The target is a ClpX-type ZB domain-containing protein from Alphaproteobacteria, and the sequence used here may be a single domain of it. The site is a stretch of beta strands and the loops beside them, and the binder is a nanobody of 121 residues. Every structure and every effect on binding described here is computed, not measured.

Target sequence: MHLAHKVNAHISRRRPHTICDACIAKALDIRHQQANRVTMALETTSDFDRGHGICQDCGKEQKVIRRA

Starting nanobody: QVQLQESGGGLVQAGGSLRLSCAASGTFGIILATGWYRQAPGKEREFVAAIYSDGSTNYADSVKGRFTISRDNAKNTVYLQMNSLKPEDTAVYYCAVEELNSRGKLGLVYWGQGTQVTVSS

The predicted pose of the binder on its target:
């Protein structure tokens, strides 16, 4: 609950802006793998959209996530 | 499908202003966002500003208060007004469009060719 809620909240409050796993990890001071596990889980829900885009934090074209 | 043409770059003295334009043409799907990104020599590309279909905007901290993004829907053009320019703003500036695919999901990115901005001290 703790980590998944933090990641969910971080993505949700910036809706509909995109962000990559690395920038989520940096913002929340967690490991990249921890962020990735949560974003992969969020991808399975209809509220989140994870795919190819541009990260609005680092500007790199890569896998990103947003609250739809 | 989407073709982007940047313009408005150039050489300007520190403290000066430039306005960049990103004119879009071709077949459009559902646009999520149009944004500006910049890359200085030897550095990775970084986010500058974006405007989303709902009109919301986002700015990098380094440009807040100095740069303004806007959109003219009649001309399919997005502008970046850059005021109070500093030498560290020197970079190639790229516009990019993110479109949603036919299922309403992320996956479509289009880039312009870039326009050089050089700020001399």
């Amino acid at each position: 609950m703790h980590l998944a809620h933090k990641v969910n909240a971080h993505i949700s409050r910036r809706r509909p802006h995109t962000i990559c796993d690395a920038c989520i990890a940096k913002a929340l001071d967690i490991r990249h793998q921890q962020a990735n596990r949560v974003t992969m889980a969020l991808e399975t829900t209809s509220d989140f959209d994870r795919g190819h885009g541009i990260c609005q934090d680092c500007g790199k074209e890569q896998k990103v996530i947003r609250r739809a | 499908q989407v073709q982007l043409q940047e313009s408005g770059g150039g050489l300007v003295q520190a403290g000066g202003s430039l306005r960049l334009s990103c004119a879009a043409s071709g077949t459009f799907g559902i646009i999520l966002a149009t944004g500006w990104y910049r890359q200085a020599p030897g550095k990775e590309r970084e986010f500058v500003a974006a405007i989303y279909s709902d009109g919301s905007t986002n700015y990098a901290d380094s440009v807040k208060g100095r740069f303004t993004i806007s959109r003219d829907n009649a001309k399919n053009t997005v502008y970046l007004q850059m005021n109070s320019l500093k030498p560290e703003d020197t970079a190639v500036y790229y516009c990019a469009v993110e479109e949603l695919n036919s299922r309403g999901k992320l996956g479509l990115v289009y880039w312009g060719q870039g326009t050089q901005v050089t700020v001399s001290s």

Residues are numbered sequentially along each chain, not by an antibody scheme. At the start, the nanobody's CDR3 lies along target residues Asp49 to Ile54, and its CDR2 meets the target's Pro16, His17 and Gln56. Framework residues reach the target's Ile54, Gln56 and Gly59 to Glu61. Each mutant is built on the best design so far, called the current lead, and compared with it. Substitutions are always in the nanobody.

The first mutant, Gly104 to His in CDR3, is predicted to bind much more weakly. The glycine only grazes the target's Asp49 and Arg66, and with histidine the complex cannot be modelled with confidence. Glycine allows backbone angles that other residues resist, so the loop may need it for its shape.

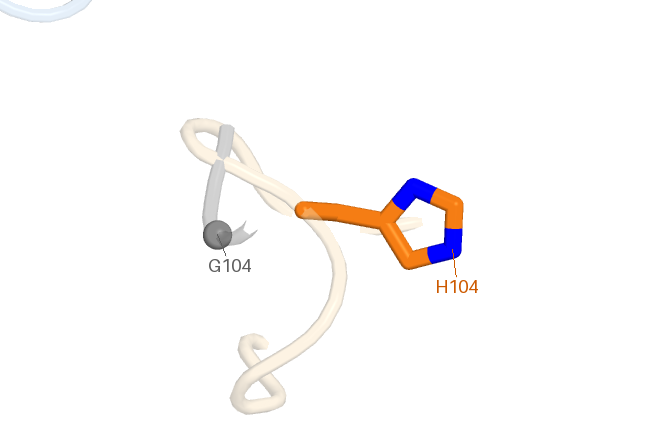
Gly104 to His, with no target residue near enough to draw; in the close-ups, old side chains are gray, new ones orange and target residues blue. Throughout, dashed lines are the polar contacts of just the one model drawn; the text follows the consensus of the predictions, so the two can differ.

Thr57 to Asn in CDR2, together with Gly104 to Leu, gives a large predicted loss. Thr57 has only a faint contact with the target's His17, and again no reliable binding position emerges. Replacing the glycine is a plausible cause, but the two substitutions are not separated.

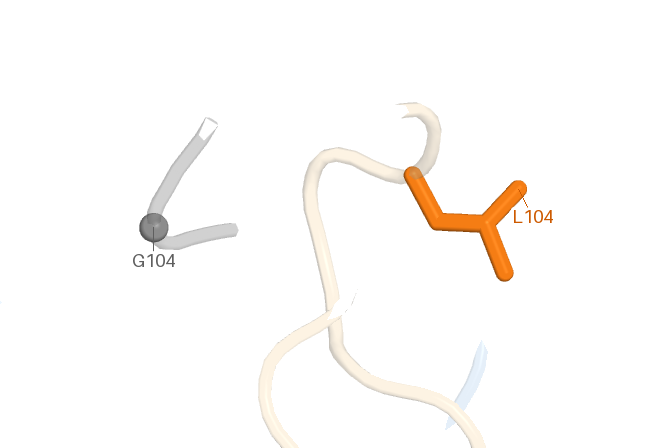
Gly104 to Leu, with the mutant laid onto the earlier design's pose and no target residue near enough to draw.

Thr57 to Tyr alone is predicted to be beneficial, and this mutant becomes the current lead. Like threonine, the tyrosine just brushes the target's His17, so the contacts do not explain the gain.

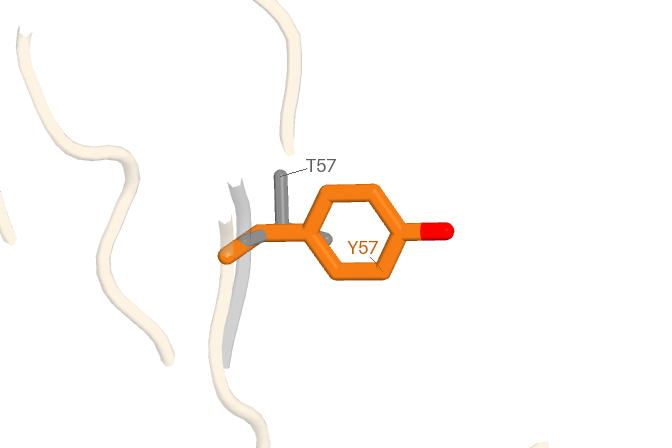
Thr57 to Tyr, with no target residue near enough to draw.

Combining Leu32 to Ala in CDR1, Tyr52 to Phe in CDR2 and Gly107 to Ser in CDR3 is expected to reduce affinity sharply. Alanine loses the leucine's packing on the target's Arg66, and serine loses the glycine's backbone hydrogen bond with target His52. Phe52 keeps the tyrosine's contacts with target Pro16, His17 and Gln56. The nanobody's Leu106 also slips off target Arg50 and Val64.

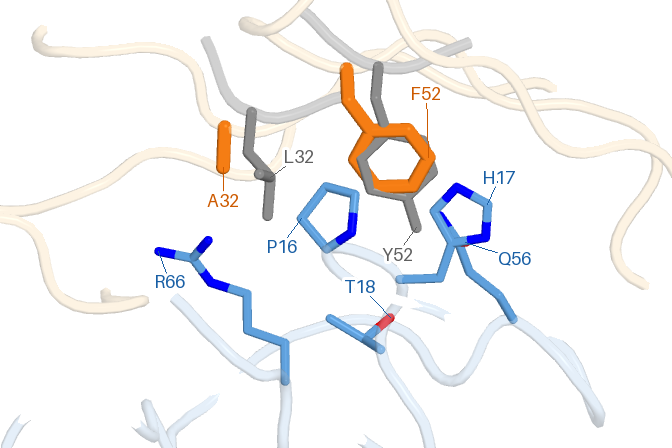
Tyr52 to Phe and Leu32 to Ala, with target Pro16, His17, Thr18, Gln56 and Arg66.

Tyr52 to Phe and Gly107 to Ser, joined by Glu98 to Asn in CDR3, make a mutant that is predicted to bind more tightly, and all three are carried forward. Phe52 now packs on the target's Ile54, Cys55 and Gln56, while Ser107 has no stable contact. Asn98 retains the glutamate's packing on target Gly53 and Ile54 and its hydrogen bond to the Ile54 backbone, so that bond needs no charge. In the framework, Tyr37 trades packing for a hydrogen bond to the backbone of target Gly59, and Phe47 gains packing on target Cys58 and Gly59.

Because Phe52 and Ser107 appear in both mutants, the opposite outcomes point to Ala32, Asn98 or both.

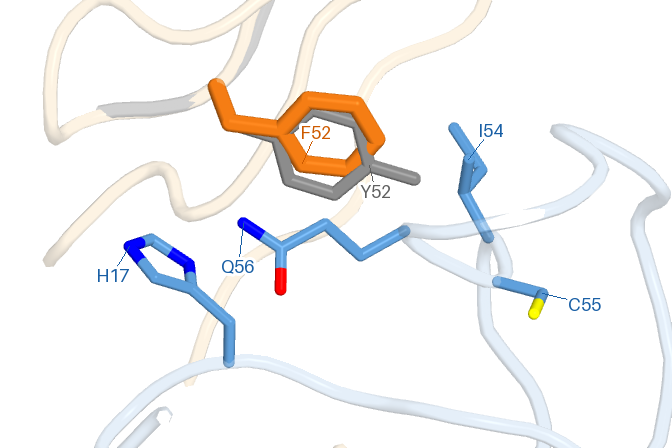
Tyr52 to Phe, with the old binder laid onto the new pose, beside target His17, Ile54, Cys55 and Gln56.

Ala33 to Leu in CDR1, Asp54 to Thr in CDR2 and Leu100 to Gly in CDR3 together bring a predicted gain and become part of the current lead. Each gives up packing on the target: position 33 on Ile54, position 54 on His17 and position 100 on Arg66. Only Leu33 keeps a light touch, on target Gln56.

The nanobody shifts, however. Its Tyr37 returns to target Ile54, its Phe47 moves from target Cys58 to Gln56, and its Arg45 takes over the hydrogen bond to the Gly59 backbone. The benefit may come from this reseating, which cannot be credited to any one substitution.

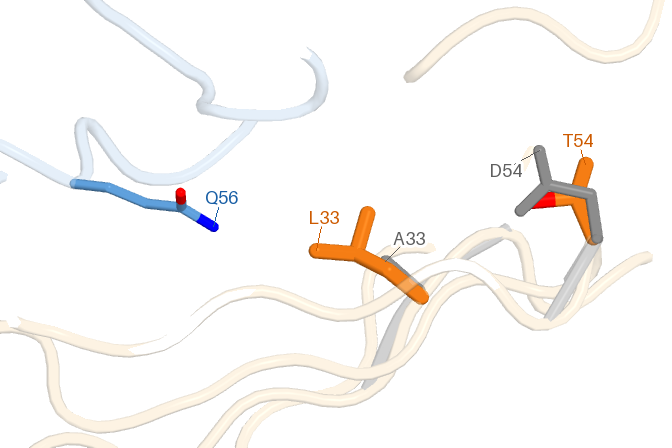
Asp54 to Thr and Ala33 to Leu, with the old binder laid onto the new pose, near target Gln56.

The mutant carrying Tyr57 to Phe, Asn98 to Trp and, in CDR3, Leu108 to Gln is predicted to be strongly deleterious. Its placement is too uncertain to read. In the current lead, Asn98 hydrogen-bonds to the backbone of target His52, while the other two residues hardly reach the target. A bulky tryptophan may not fit where the small amide sits.

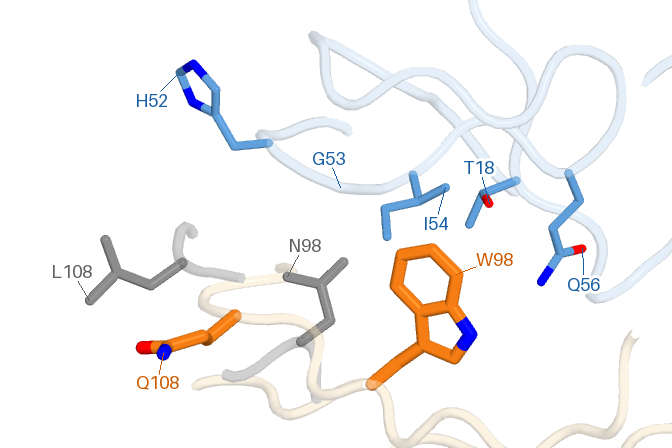
Asn98 to Trp and Leu108 to Gln, with target Thr18, His52, Gly53, Ile54 and Gln56.

Leu106 to Phe in CDR3 is expected to reduce affinity. The leucine packs on the target's Asp49 and Gly51 and makes backbone hydrogen bonds with Asp49 and His52. Phenylalanine keeps the Gly51 and His52 contacts and reaches target Thr18, Val64 and Arg66, but lets go of Asp49. The nanobody's Lys105 forms a salt bridge with that aspartate instead, which apparently does not make up the difference.

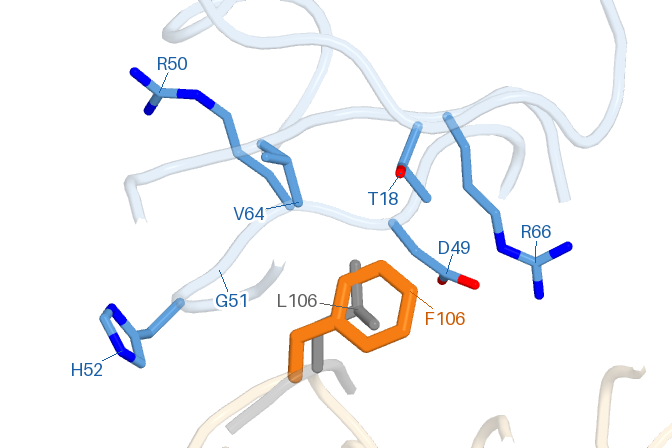
Leu106 to Phe, with target Thr18, Asp49, Gly51, His52, Val64 and Arg66.

With Leu32 to Phe, the predicted loss is large. The leucine only skims target Asp49, whereas the ring packs on target Arg66. The nanobody's Phe52 leaves that arginine for target His17 and Gln56, and the hydrogen bonds from nanobody Arg45 to Gly59 and from Asn58 to Gln56 disappear. The new contact seems to come at the cost of the wider fit.

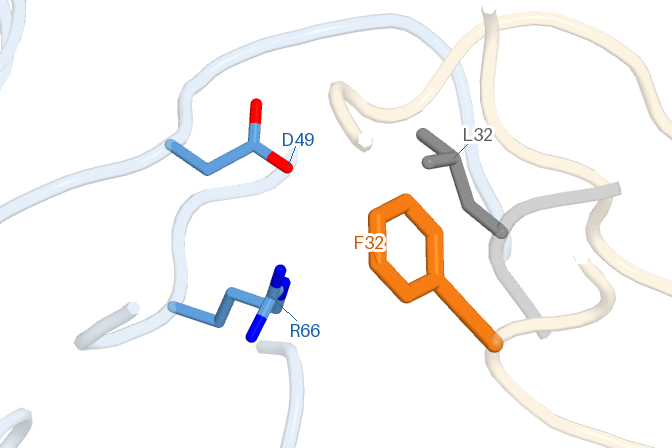
Leu32 to Phe, with target Asp49 and Arg66.

Leu33 to Ser, Phe52 to Tyr and Leu108 to Pro yield a mutant predicted to bind far more weakly. Ser33 and Pro108 lose the leucines' marginal contacts. Tyr52 packs on target Pro16, His17 and Gln56 and hydrogen-bonds to Gln56, but does not reach Arg66. Meanwhile the nanobody's Arg45, Asn58 and Asn98 lose their hydrogen bonds to the target, which may outweigh the new one.

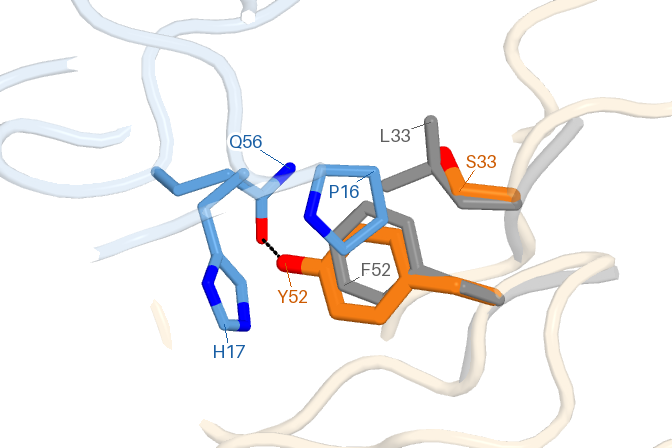
Phe52 to Tyr and Leu33 to Ser, with the old binder laid onto the new pose, beside target Pro16, His17 and Gln56.

Leu106 to Tyr is expected to reduce affinity greatly. The ring packs on target Thr18, Gly51 and Val64, and the residue gains a hydrogen bond to Arg66. Like phenylalanine, though, it gives up both the packing and the backbone bond with Asp49. This suggests that an aromatic ring here draws CDR3 away from a useful anchor.

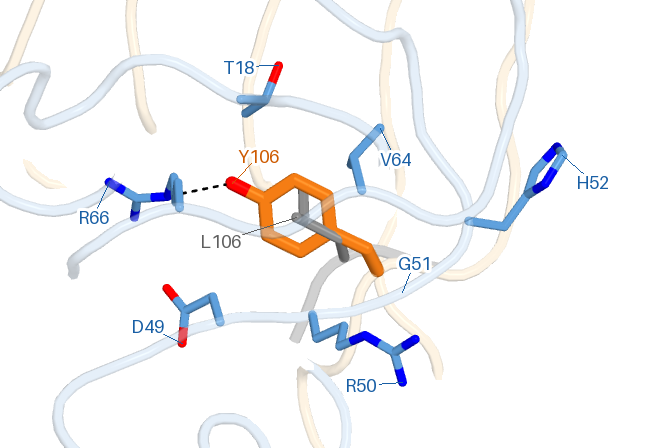
Leu106 to Tyr, with target Thr18, Asp49, Gly51, His52, Val64 and Arg66.

A large predicted loss follows from Leu32 to Tyr, Leu33 to Phe and Leu106 to His. No dependable model of the complex results, so new contacts cannot be assigned. The outcome agrees with those for single rings at positions 32 and 106.

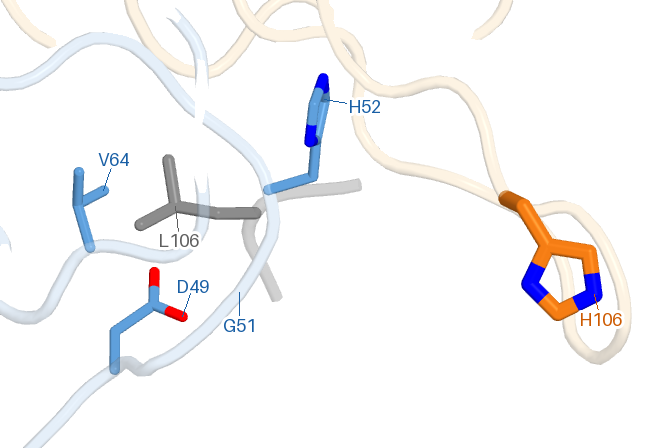
Leu106 to His, with the mutant laid onto the earlier design's pose, beside target Asp49, Gly51, His52 and Val64.

Val109 to Ser in CDR3 is predicted to be highly deleterious. The valine packs across the target's His52, Gly53, Ile54 and Glu61. Serine hydrogen-bonds to Glu61 but packs only on Ile54, and the nanobody loses the hydrogen bonds of Asn58 and Asn98 and the contact of Phe52 with Arg66. A small polar group appears to be a poor replacement for a branched, nonpolar one on this strand.

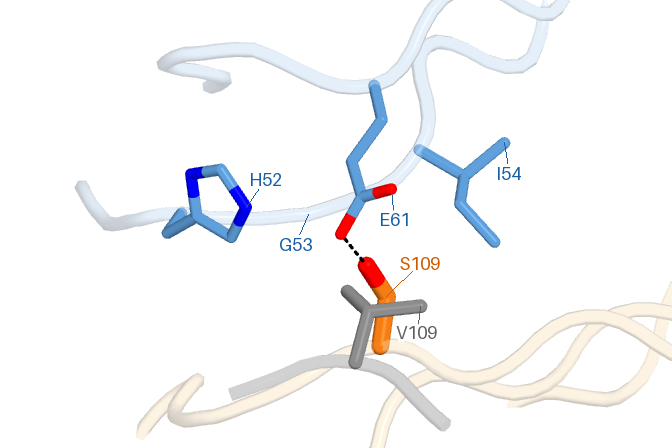
Val109 to Ser, with target His52, Gly53, Ile54 and Glu61.

The mutant with Leu33 to Met, Asn58 to Gln in CDR2 and Leu108 to Val is predicted to bind much more weakly. It cannot be placed on the target with confidence. Of the residues replaced, only Asn58 has firm contacts, packing on target Pro16 and hydrogen-bonding to Gln56. A longer amide may miss that geometry, although this mutant cannot isolate the effect.

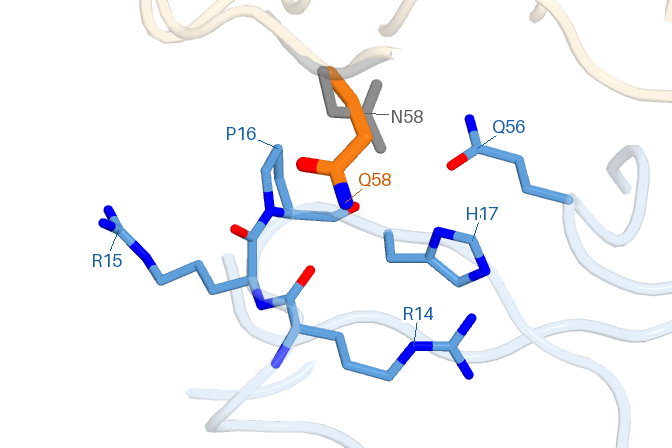
Asn58 to Gln, with the mutant laid onto the earlier design's pose, beside target Arg14, Arg15, Pro16, His17 and Gln56.

Asn98 to His gives a predicted loss. Histidine packs on target Gly53 and Ile54 and bonds to the backbone of Ile54 instead of His52. The nanobody's Leu106 also loses its backbone bond to His52, so the ring may loosen CDR3's pairing with the strand.

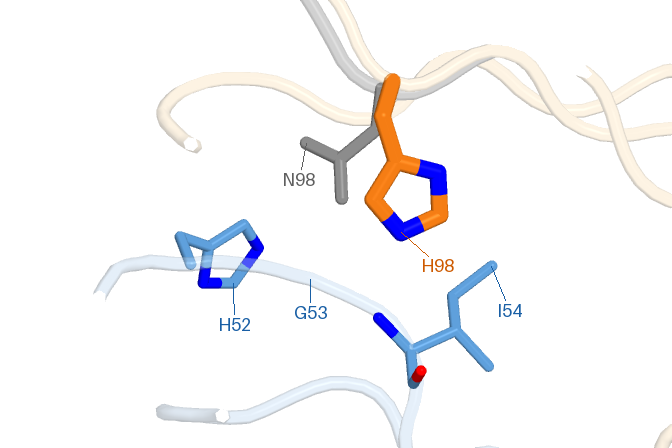
Asn98 to His, with target His52, Gly53 and Ile54.

Gly104 to Phe, Ser107 to Val and Leu108 to Tyr are together expected to reduce affinity. Before and after, position 104 merely grazes target Asp49, and the other two graze target His52. The contacts offer no explanation, though once again the glycine is gone.

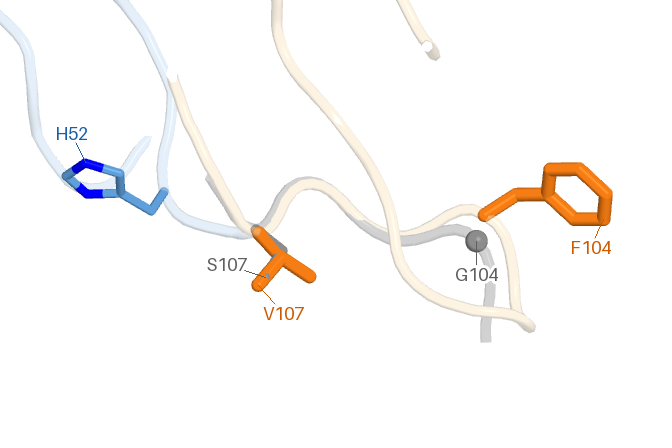
Gly104 to Phe and Ser107 to Val, with target His52.

Ile30 to Arg in CDR1, with Thr54 to Asp, is predicted to be beneficial and gives a new current lead. Neither residue at position 30 has a lasting target contact. The restored Asp54 forms a salt bridge with the target's Arg15, where threonine had no stable partner, and nanobody Phe52 adds packing on target Thr18. The charge pair is the likelier source of the gain, but Arg30 may contribute indirectly.

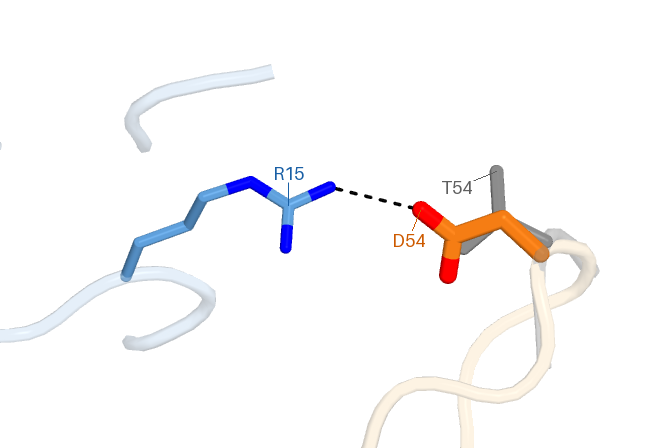
Thr54 to Asp, with target Arg15.

Asn58 to His is predicted to bind far more weakly. Histidine loses the asparagine's packing on target Pro16 and its hydrogen bond to Gln56, and only brushes Arg14, Pro16 and His17. Elsewhere, the nanobody's Arg45 and Lys105 lose their bonds to the backbones of target Gly59 and Phe48, and Phe52 leaves Thr18. The compact amide seems to help hold the whole nanobody in place.

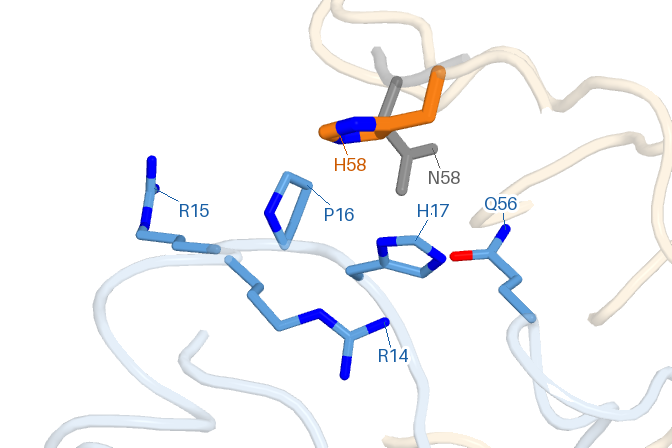
Asn58 to His, with target Arg14, Arg15, Pro16, His17 and Gln56.

The best design overall is the lead made by Ile30 to Arg and Thr54 to Asp. It differs from the start by Arg30, Leu33, Phe52, Tyr57, Asn98, Gly100 and Ser107. It is predicted to bind much more tightly than the starting nanobody, and its interface is modelled with confidence.

Final nanobody: QVQLQESGGGLVQAGGSLRLSCAASGTFGRILLTGWYRQAPGKEREFVAAIFSDGSYNYADSVKGRFTISRDNAKNTVYLQMNSLKPEDTAVYYCAVNEGNSRGKLSLVYWGQGTQVTVSS

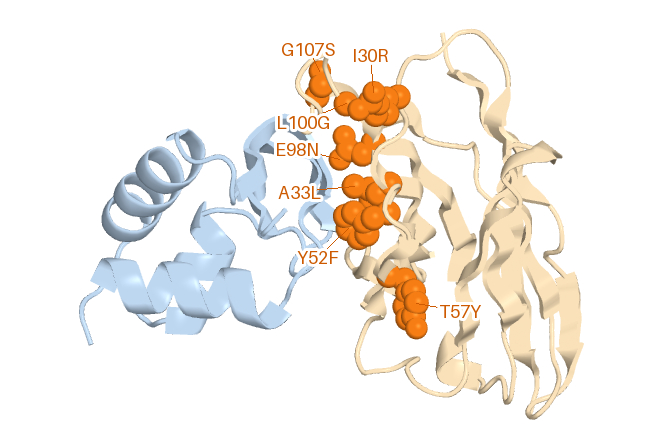
The whole final complex, with the target pale blue, the binder pale orange and the side chains that differ from the start as orange spheres.

Against this target, the predictions favor a CDR3 that lies closely along the strand from Phe48 to Ile54. That means leucine at nanobody position 106 to hold Asp49 and His52, a compact amide at 98 to bond to the strand's backbone, and a branched nonpolar residue at 109 to cover His52 to Ile54. In CDR2, they favor a small amide at 58 for target Gln56 and, less certainly, an aromatic ring at 52 against Pro16, Thr18 and Arg66 and an acid at 54 facing Arg15. Framework Tyr37, Arg45, Phe47 and Trp111, none of them varied, complete the interface around target Ile54, Gln56, Gly59 and Glu61.

The predictions disfavor replacing Gly104, putting rings at nanobody positions 32, 58, 98 or 106, and making position 109 small and polar. Here, a new contact is seldom expected to repay the loss of the hydrogen bonds that seat the nanobody.